The target is the uDENN domain of the mouse guanine nucleotide exchange factor C9orf72 homolog: SPLLAATFAYWDNILGPRVRHIWAPKTDQVLLSDGEITFLANHTLNGEILRNAESGAIDVKFFVLSEKGVIIVSLIFDGNWNGDRSTYGLSIILPQTELSFYLPLHRVCVDRLTHIIRKGRIWMHKERQENVQKIVLEGTERMEDQGQSIIPMLTGEVIPVMELLASMKSHS

The starting design was a 67-residue minibinder: MFDPEDFEGYMEFEYRVYFKGGKPYVNVIIRAKSREKAEELLDFMMPYLQEYAGDDNIRVKLIDIRR

In silico complex, binder last:
């Protein structure tokens, strides 16, 4: 597999950047630790986050971290989950040696990841509406049981992208 | 964990790539030992970024250099 990992991360208003999930390729070989992957994912959320004026914009960041031998392609977007507006990042991490393999596929990968983000926003919006309705009907006693985790939905969309890249590498 | 000595001599160069027609720009962030090395990598990447955008008239601006 050409991927080291895929990550979903967010900016916590109190704690700063946090990784919500790591998808690792199916392999016995541990190429990066969870701590290293977390460091990389957190880095994608640091610094100024530049936004287009349009609602729903997605910022694309392309990192080439030569001292670590990796590249990171990150899609940064805003969302409103659990009542808090936050910045999110959906990223893929590859060895820098895969740069020339990846570049011709960049458009397809970004298009696919963008589609995932748009689905994620719809999911966040539906969960928020359902949680508000449930609170109105039942009061607030079950707040911690509101909504389902976004991670299973994202997993169902992210794994096929990872498998696509692996398939393309096999036939190159 | 990444070894702090692996960062010695590297700087972070942040480039902003603008596309004609007001399309959203893309930030390319390269860590390298010199601006020359960073721009070699950027030059290698540029044709693919043009293809990604569908726009062969792009502008690049170095907007930050960080330690």
């Amino acid at each position: 597999s050409p991927l080291l990992a895929a990550t979903f991360a967010y900016w916590d208003n109190i704690l700063g950047p946090r990784v919500r999930h790591i998808w690792a390729p199916k392999t016995d070989q541990v190429l990066l630790s969870d701590g290293e992957i977390t460091f990389l994912a957190n880095h994608t959320l640091n610094g100024e986050i530049l936004r287009n004026a349009e609602s729903g914009a997605i910022d694309v960041k392309f990192f080439v971290l030569s001292e670590k031998g990796v590249i990171i392609v990150s899609l940064i977007f805003d969302g409103n989950w659990n009542g808090d507006r936050s910045t999110y990042g959906l990223s893929i991490i590859l060895p820098q040696t895969e740069l020339s393999f990846y570049l011709p596929l960049h458009r397809v990968c970004v298009d696919r990841l963008t589609h995932i983000i748009r689905k994620g926003r719809i999911w966040m919006h539906k969960e928020r509406q359902e949680n508000v309705q449930k609170i109105v009907l039942e009061g607030t006693e079950r707040m911690e049981d509101q909504g389902q985790s976004i991670i299973p939905m994202l997993t169902g969309e992210v794994i096929p992208v990872m498998e696509l890249l692996a398939s393309m590498k096999s036939h190159s | 964990m990444f070894d702090p000595e692996d960062f010695e001599g590297y700087m972070e160069f942040e480039y902003r790539v603008y596309f004609k027609g007001g399309k959203p720009y893309v930030n390319v962030i390269i860590r390298a030992k010199s601006r020359e090395k960073a721009e070699e990598l950027l030059d290698f990447m540029m044709p693919y970024l043009q293809e990604y955008a569908g726009d062969d008239n792009i502008r690049v601006k170095l907007i930050d250099i960080r330690r």

The site centred on a target strand running from V60 to L65, which paired with the binder's second strand through backbone hydrogen bonds. On one flank, the binder's first helix lay against a helical stretch of the target from L99 to V110. On the other, its N-terminal loop reached target E36, F39 and L40, along with the target loop carrying S66, E67 and K68.

All structures and binding outcomes here were predicted, and none was measured. Each candidate was built from and compared with the reference, meaning the best design up to that point.

## Candidate 1: V28I

Binder V28, in the second strand, only grazed target F62. Enlarging it to isoleucine was predicted to weaken binding. I28 made no more of F62 than valine had, while binder M45 lost target V64 and new contacts appeared with target F39 and L50. The extra methyl group may have disturbed nearby packing. The starting design remained the reference.

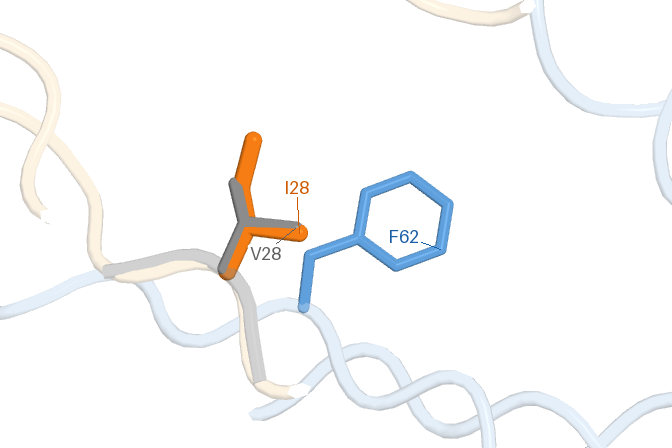
V28I beside target F62, with the old side chain in gray, the new one in orange and the target in blue. Only one of the repeated predictions is pictured each time, with dashes for its possible hydrogen bonds; the text goes by what most predictions agree on, which may be fewer bonds.

## Candidate 2: Y10E

Glutamate replaced Y10, a binder loop residue that rested against target S66 and E67. Predicted binding was about the same, and the edit was not kept. The binder took a different pose, however, with E10 just brushing target H43 and N46. That rearrangement makes this hard to read as a simple comparison of side chains.

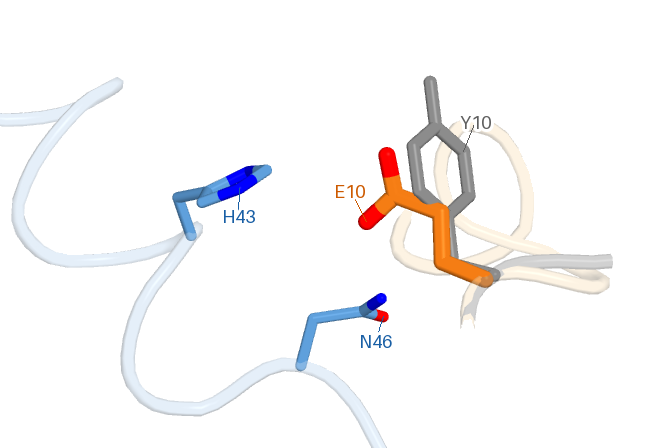
Y10E with target H43 and N46, showing the old binder laid onto the new pose.

## Candidate 3: D64R

D64, in the binder's third strand, had no consistent contact with the target, and this edit reversed its charge. The predicted effect was positive. R64 formed a salt bridge with target E48, probably because arginine offered both the reach and the complementary charge that aspartate lacked. This candidate became the reference.

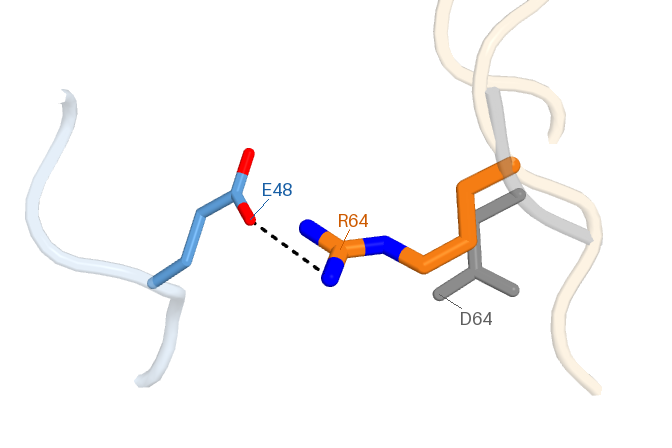
D64R and target E48.

## Candidate 4: V26M

In the second strand, binder V26 sat against target V60. Methionine here was predicted to weaken binding slightly, so valine stayed. M26 kept V60 and extended to target F62 and H106, but among other shifts binder M45 lost target V64. The longer reach may not have repaid the cost of swapping a compact, strand-favoring residue for a flexible one.

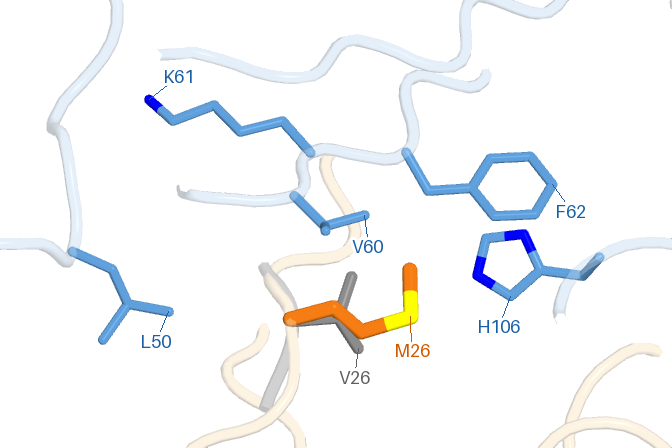
V26M among target L50, V60, K61, F62 and H106.

## Candidate 5: I29E

This edit put glutamate in the middle of the paired strand. Binder I29 had laid its side chain against target K61 and F63 while its backbone hydrogen-bonded to F62 and V64. The predicted effect was strongly negative, and the edit was dropped.

The binder could no longer be placed on the target reliably, leaving no new contacts to interpret. A plausible explanation is that glutamate removed hydrophobic cover from F63 and destabilized the strand pairing, which any attraction to K61 could not offset.

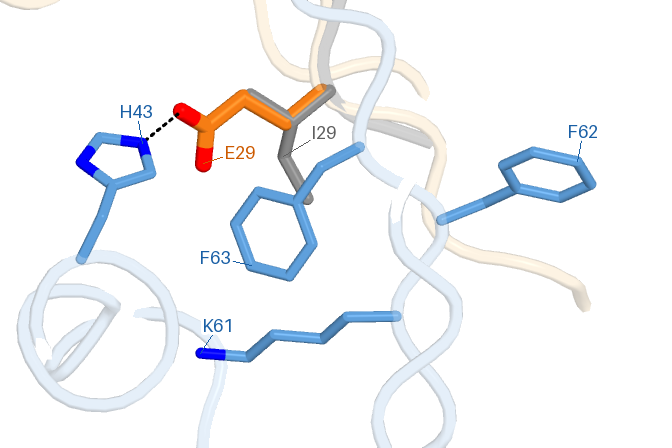
I29E with target H43, K61, F62 and F63.

## Candidate 6: F7D

The ring of F7, in the binder's N-terminal loop, leaned on target E67 and K68. Exchanging it for aspartate was predicted to strengthen binding. D7 formed a salt bridge with K68, although it also sat near the negative E67 and the bridge from binder R64 to target E48 disappeared. This charged patch seems better served by a partner for its lysine than by a greasy ring. F7D joined D64R in the reference.

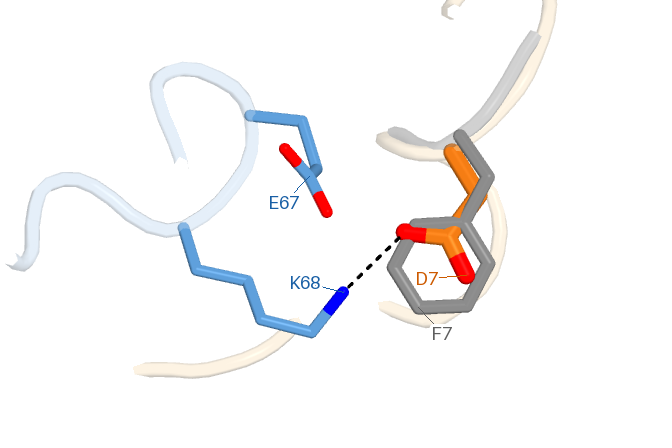
F7D next to target E67 and K68.

## Candidate 7: M45L

From the binder's first helix, M45 touched F62 and V64 on the target strand and L103 on the helical flank. With leucine in its place, the predicted effect was negative. L45 held F62 and L103 but traded V64 for L99, and binder R31 lost a hydrogen bond to target S66. Methionine's longer, unbranched chain probably fitted this junction better, and it was retained.

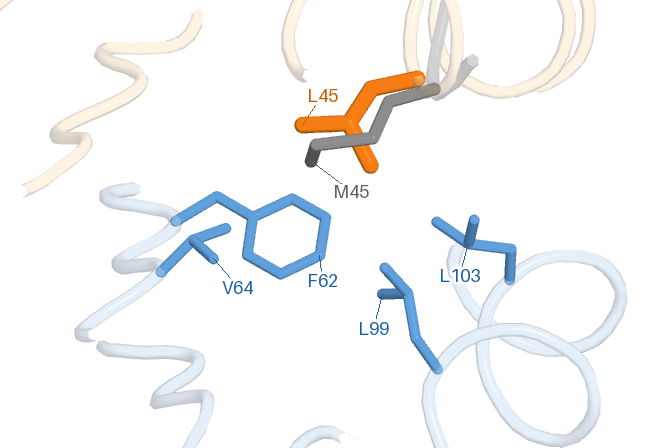
M45L with target F62, V64, L99 and L103.

## Candidate 8: N27D

Binder N27 took part in the strand pairing through backbone hydrogen bonds to target V60 and F62. Aspartate, nearly the same shape but negatively charged, was predicted to strengthen binding. D27 preserved those bonds and added a salt bridge to target R51, while binder R64 regained target E48. The likely benefit was better charge pairing at no cost to the backbone. The reference now carried N27D as well.

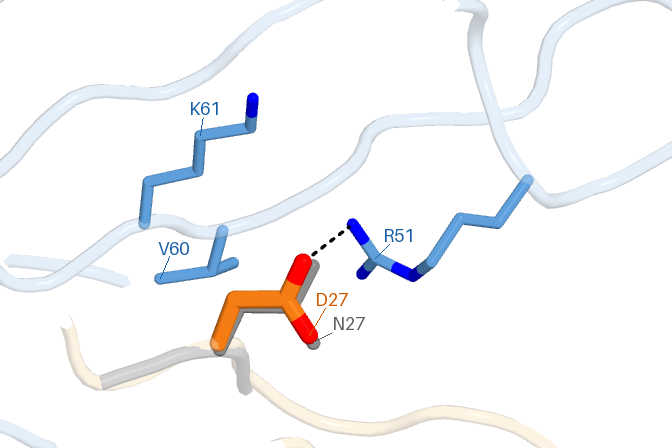
N27D alongside target R51, V60 and K61.

## Candidate 9: F44L

Leucine replaced F44, whose ring projected from the binder's first helix onto target L99 and L103. The edit was predicted to weaken binding and was set aside. L44 made only glancing contact with those leucines, and changes elsewhere included loss of the bridge between binder R64 and target E48. Being hydrophobic was apparently not enough without the ring's size.

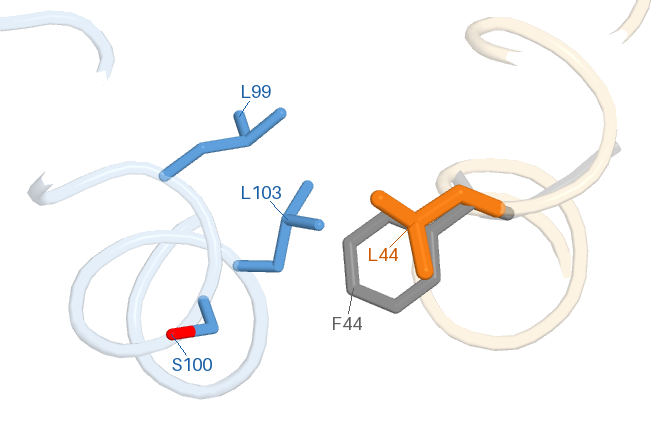
F44L facing target L99, S100 and L103.

## Candidate 10: D7F

This edit returned binder position 7 to phenylalanine, removing the aspartate that paired with target K68 and lay near E67. The predicted effect was negative. The restored ring only skimmed E67, and binder R64 lost its bridge to target E48. The result agreed with candidate 6, suggesting that the charge pair with K68 still mattered once D27 was present. D7 stayed.

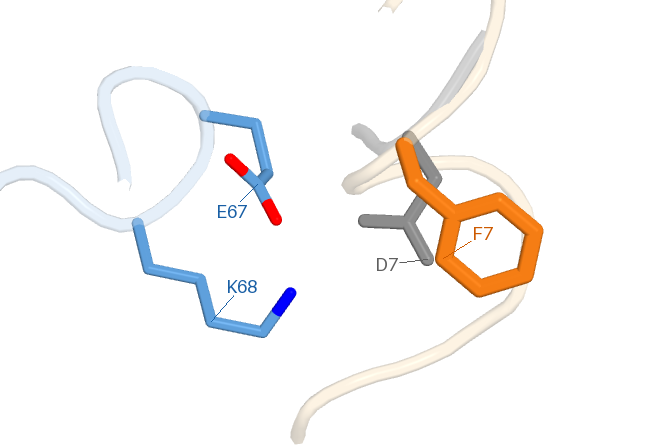
D7F next to target E67 and K68.

## Candidate 11: E12F

E12, in the binder's first strand, was hydrogen-bonded to target H43. Substituting phenylalanine was predicted to weaken binding, and the reference stood. F12 made marginal contact with target H43 and L65, while binder Y10 and R31 lost interactions with target S66, and R64 lost target E48. The edit appears to have given up a directed polar bond without finding a pocket for the ring.

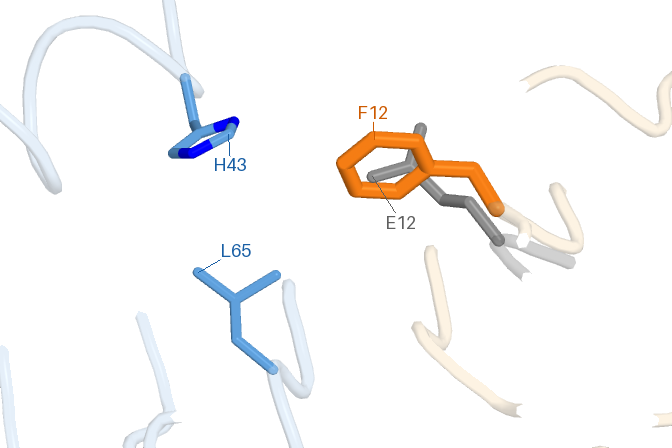
E12F with target H43 and L65.

## Candidate 12: V26M

Methionine again replaced binder V26, which still touched target V60, this time in a reference containing D7 and D27. Predicted binding was essentially unchanged. M26 reached target V60 and F62, and binder M45 once more lost target V64. In both backgrounds, contact gained here came with contact lost nearby, which may explain why neither improved. Valine was kept.

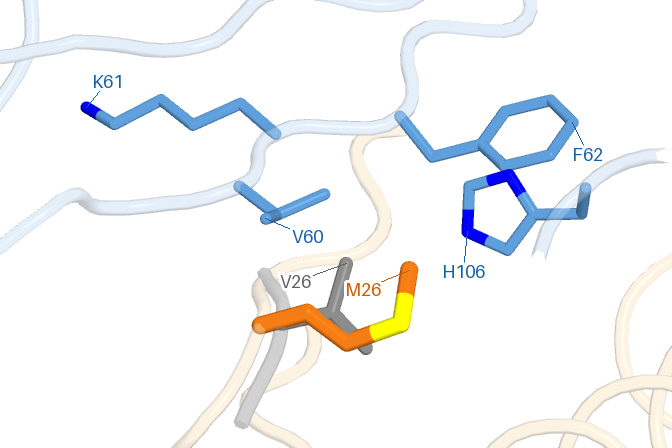
V26M among target V60, K61, F62 and H106.

## Candidate 13: Y48D

Y48, on the binder's first helix, covered target L103 and P104. Changing it to aspartate was predicted to weaken binding greatly. The pose shifted, leaving D48 against target L99 and S100, and target V60 lost both its contact with binder V26 and its backbone bond to D27. A short, charged side chain was probably a poor match for this nonpolar surface, with consequences that spread to the paired strand. Y48 remained.

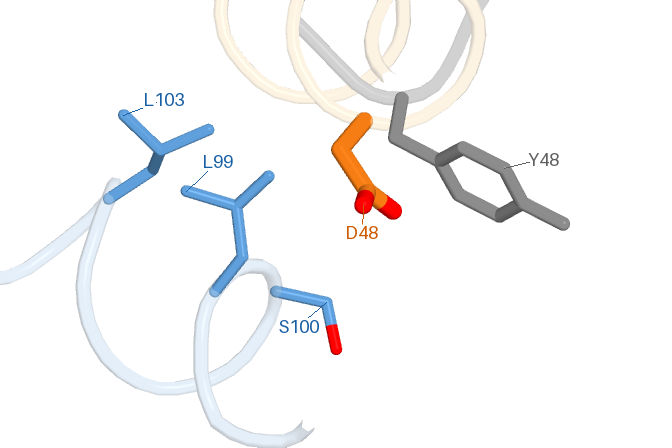
Y48D with target L99, S100 and L103, showing the old binder laid onto the new pose.

## Candidate 14: D27Q

Binder D27, with its salt bridge to target R51 and backbone bonds to V60 and F62, became a neutral glutamine. The predicted effect was negative, so aspartate stayed. Q27 kept the backbone bonds and touched target K61, but the R51 bridge was gone, as were the links from binder E12 to target H43 and from R64 to target E48. Both asparagine and glutamine ranked below aspartate, pointing to charge as the useful feature.

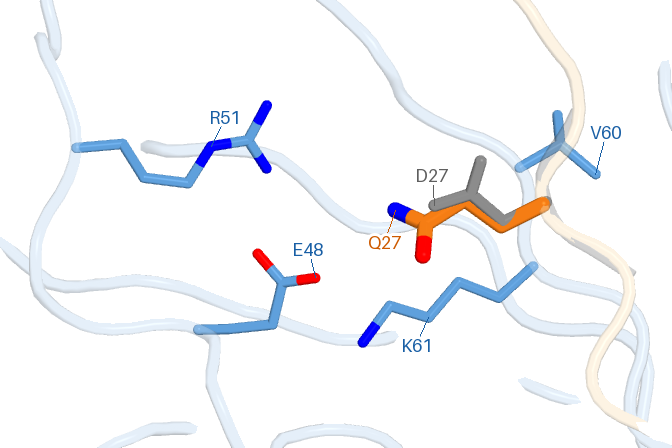
D27Q with target E48, R51, V60 and K61.

## Candidate 15: V17I

V17, in the binder's first strand, made no lasting contact with the target. The predicted effect of isoleucine was neutral. I17 also stayed clear of the target, as might be expected of a conservative change away from the interface. The edit was not carried forward.

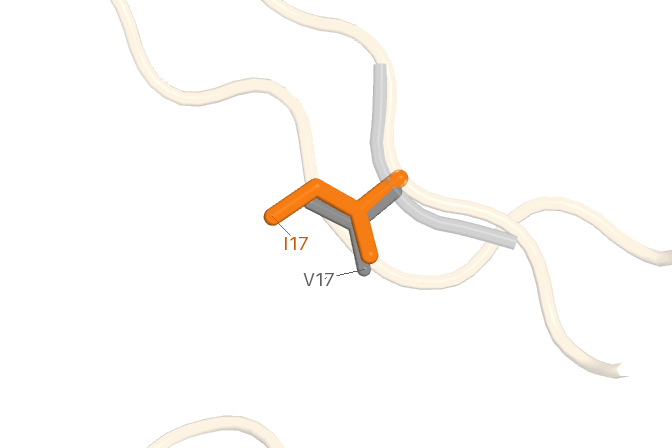
V17I, with no target residue near enough to be drawn.

## Candidate 16: Y10T

The smaller threonine replaced binder Y10, which lay against target S66 and E67. Predicted binding held roughly level, and the reference did not change. T10 had only faint contact with E67, and a mix of gains and losses followed elsewhere. Together with Y10E, this suggests that the tyrosine contributed less than its contacts implied.

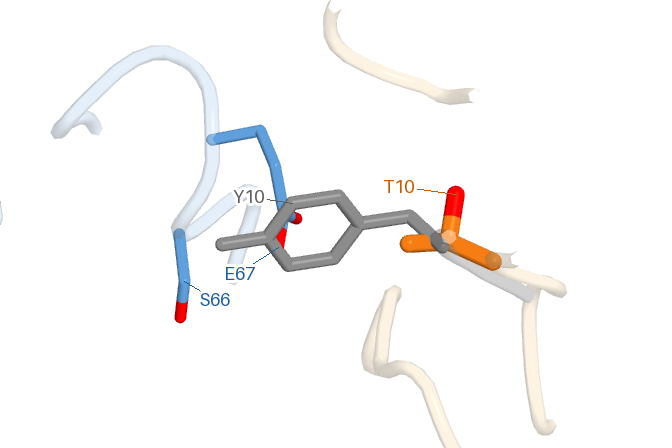
Y10T beside target S66 and E67.

## The final design

The best design overall was candidate 8: MFDPEDDEGYMEFEYRVYFKGGKPYVDVIIRAKSREKAEELLDFMMPYLQEYAGDDNIRVKLIRIRR

It combined F7D, N27D and D64R, and was predicted to bind far better than the starting design, with a confidently modelled interface.

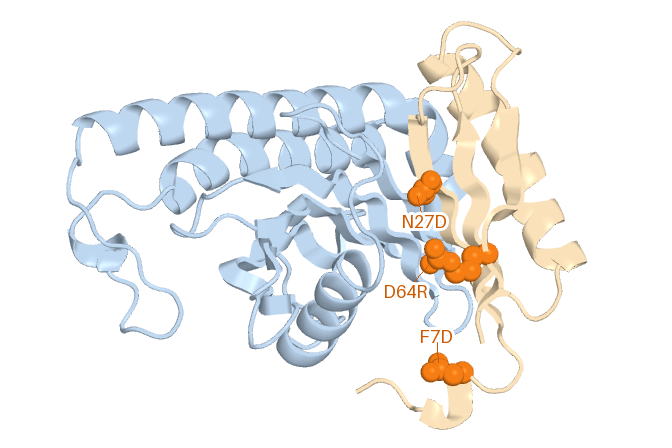
The whole final complex, with the target in pale blue, the binder in pale orange and side chains that differ from the start as orange spheres.

## What this target wants from a binder

The predictions favor a binder strand whose backbone, at positions 27, 29 and 31, pairs with target V60, F62 and V64, with hydrophobic I29 lying over target K61 and F63. Beside it they favor large, mostly nonpolar helix residues: aromatic F44 and Y48 on the target's L99, L103 and P104 patch, and M45 spanning the target's strand and helix.

Around that core, they favor complementary polar groups: aspartate at binder position 7 for target K68, aspartate at 27 for target R51, arginine at 64 for target E48, and a hydrogen-bonding E12 for target H43. Binder positions 10 and 17 tolerated the substitutions tried.

The changes most worth avoiding are acidic residues at binder positions 29 and 48, which gave the largest predicted losses. The predictions also disfavor leucine at 44 or 45 and phenylalanine at 7 or 12, and they showed no benefit from the larger side chains tried at 26 and 28.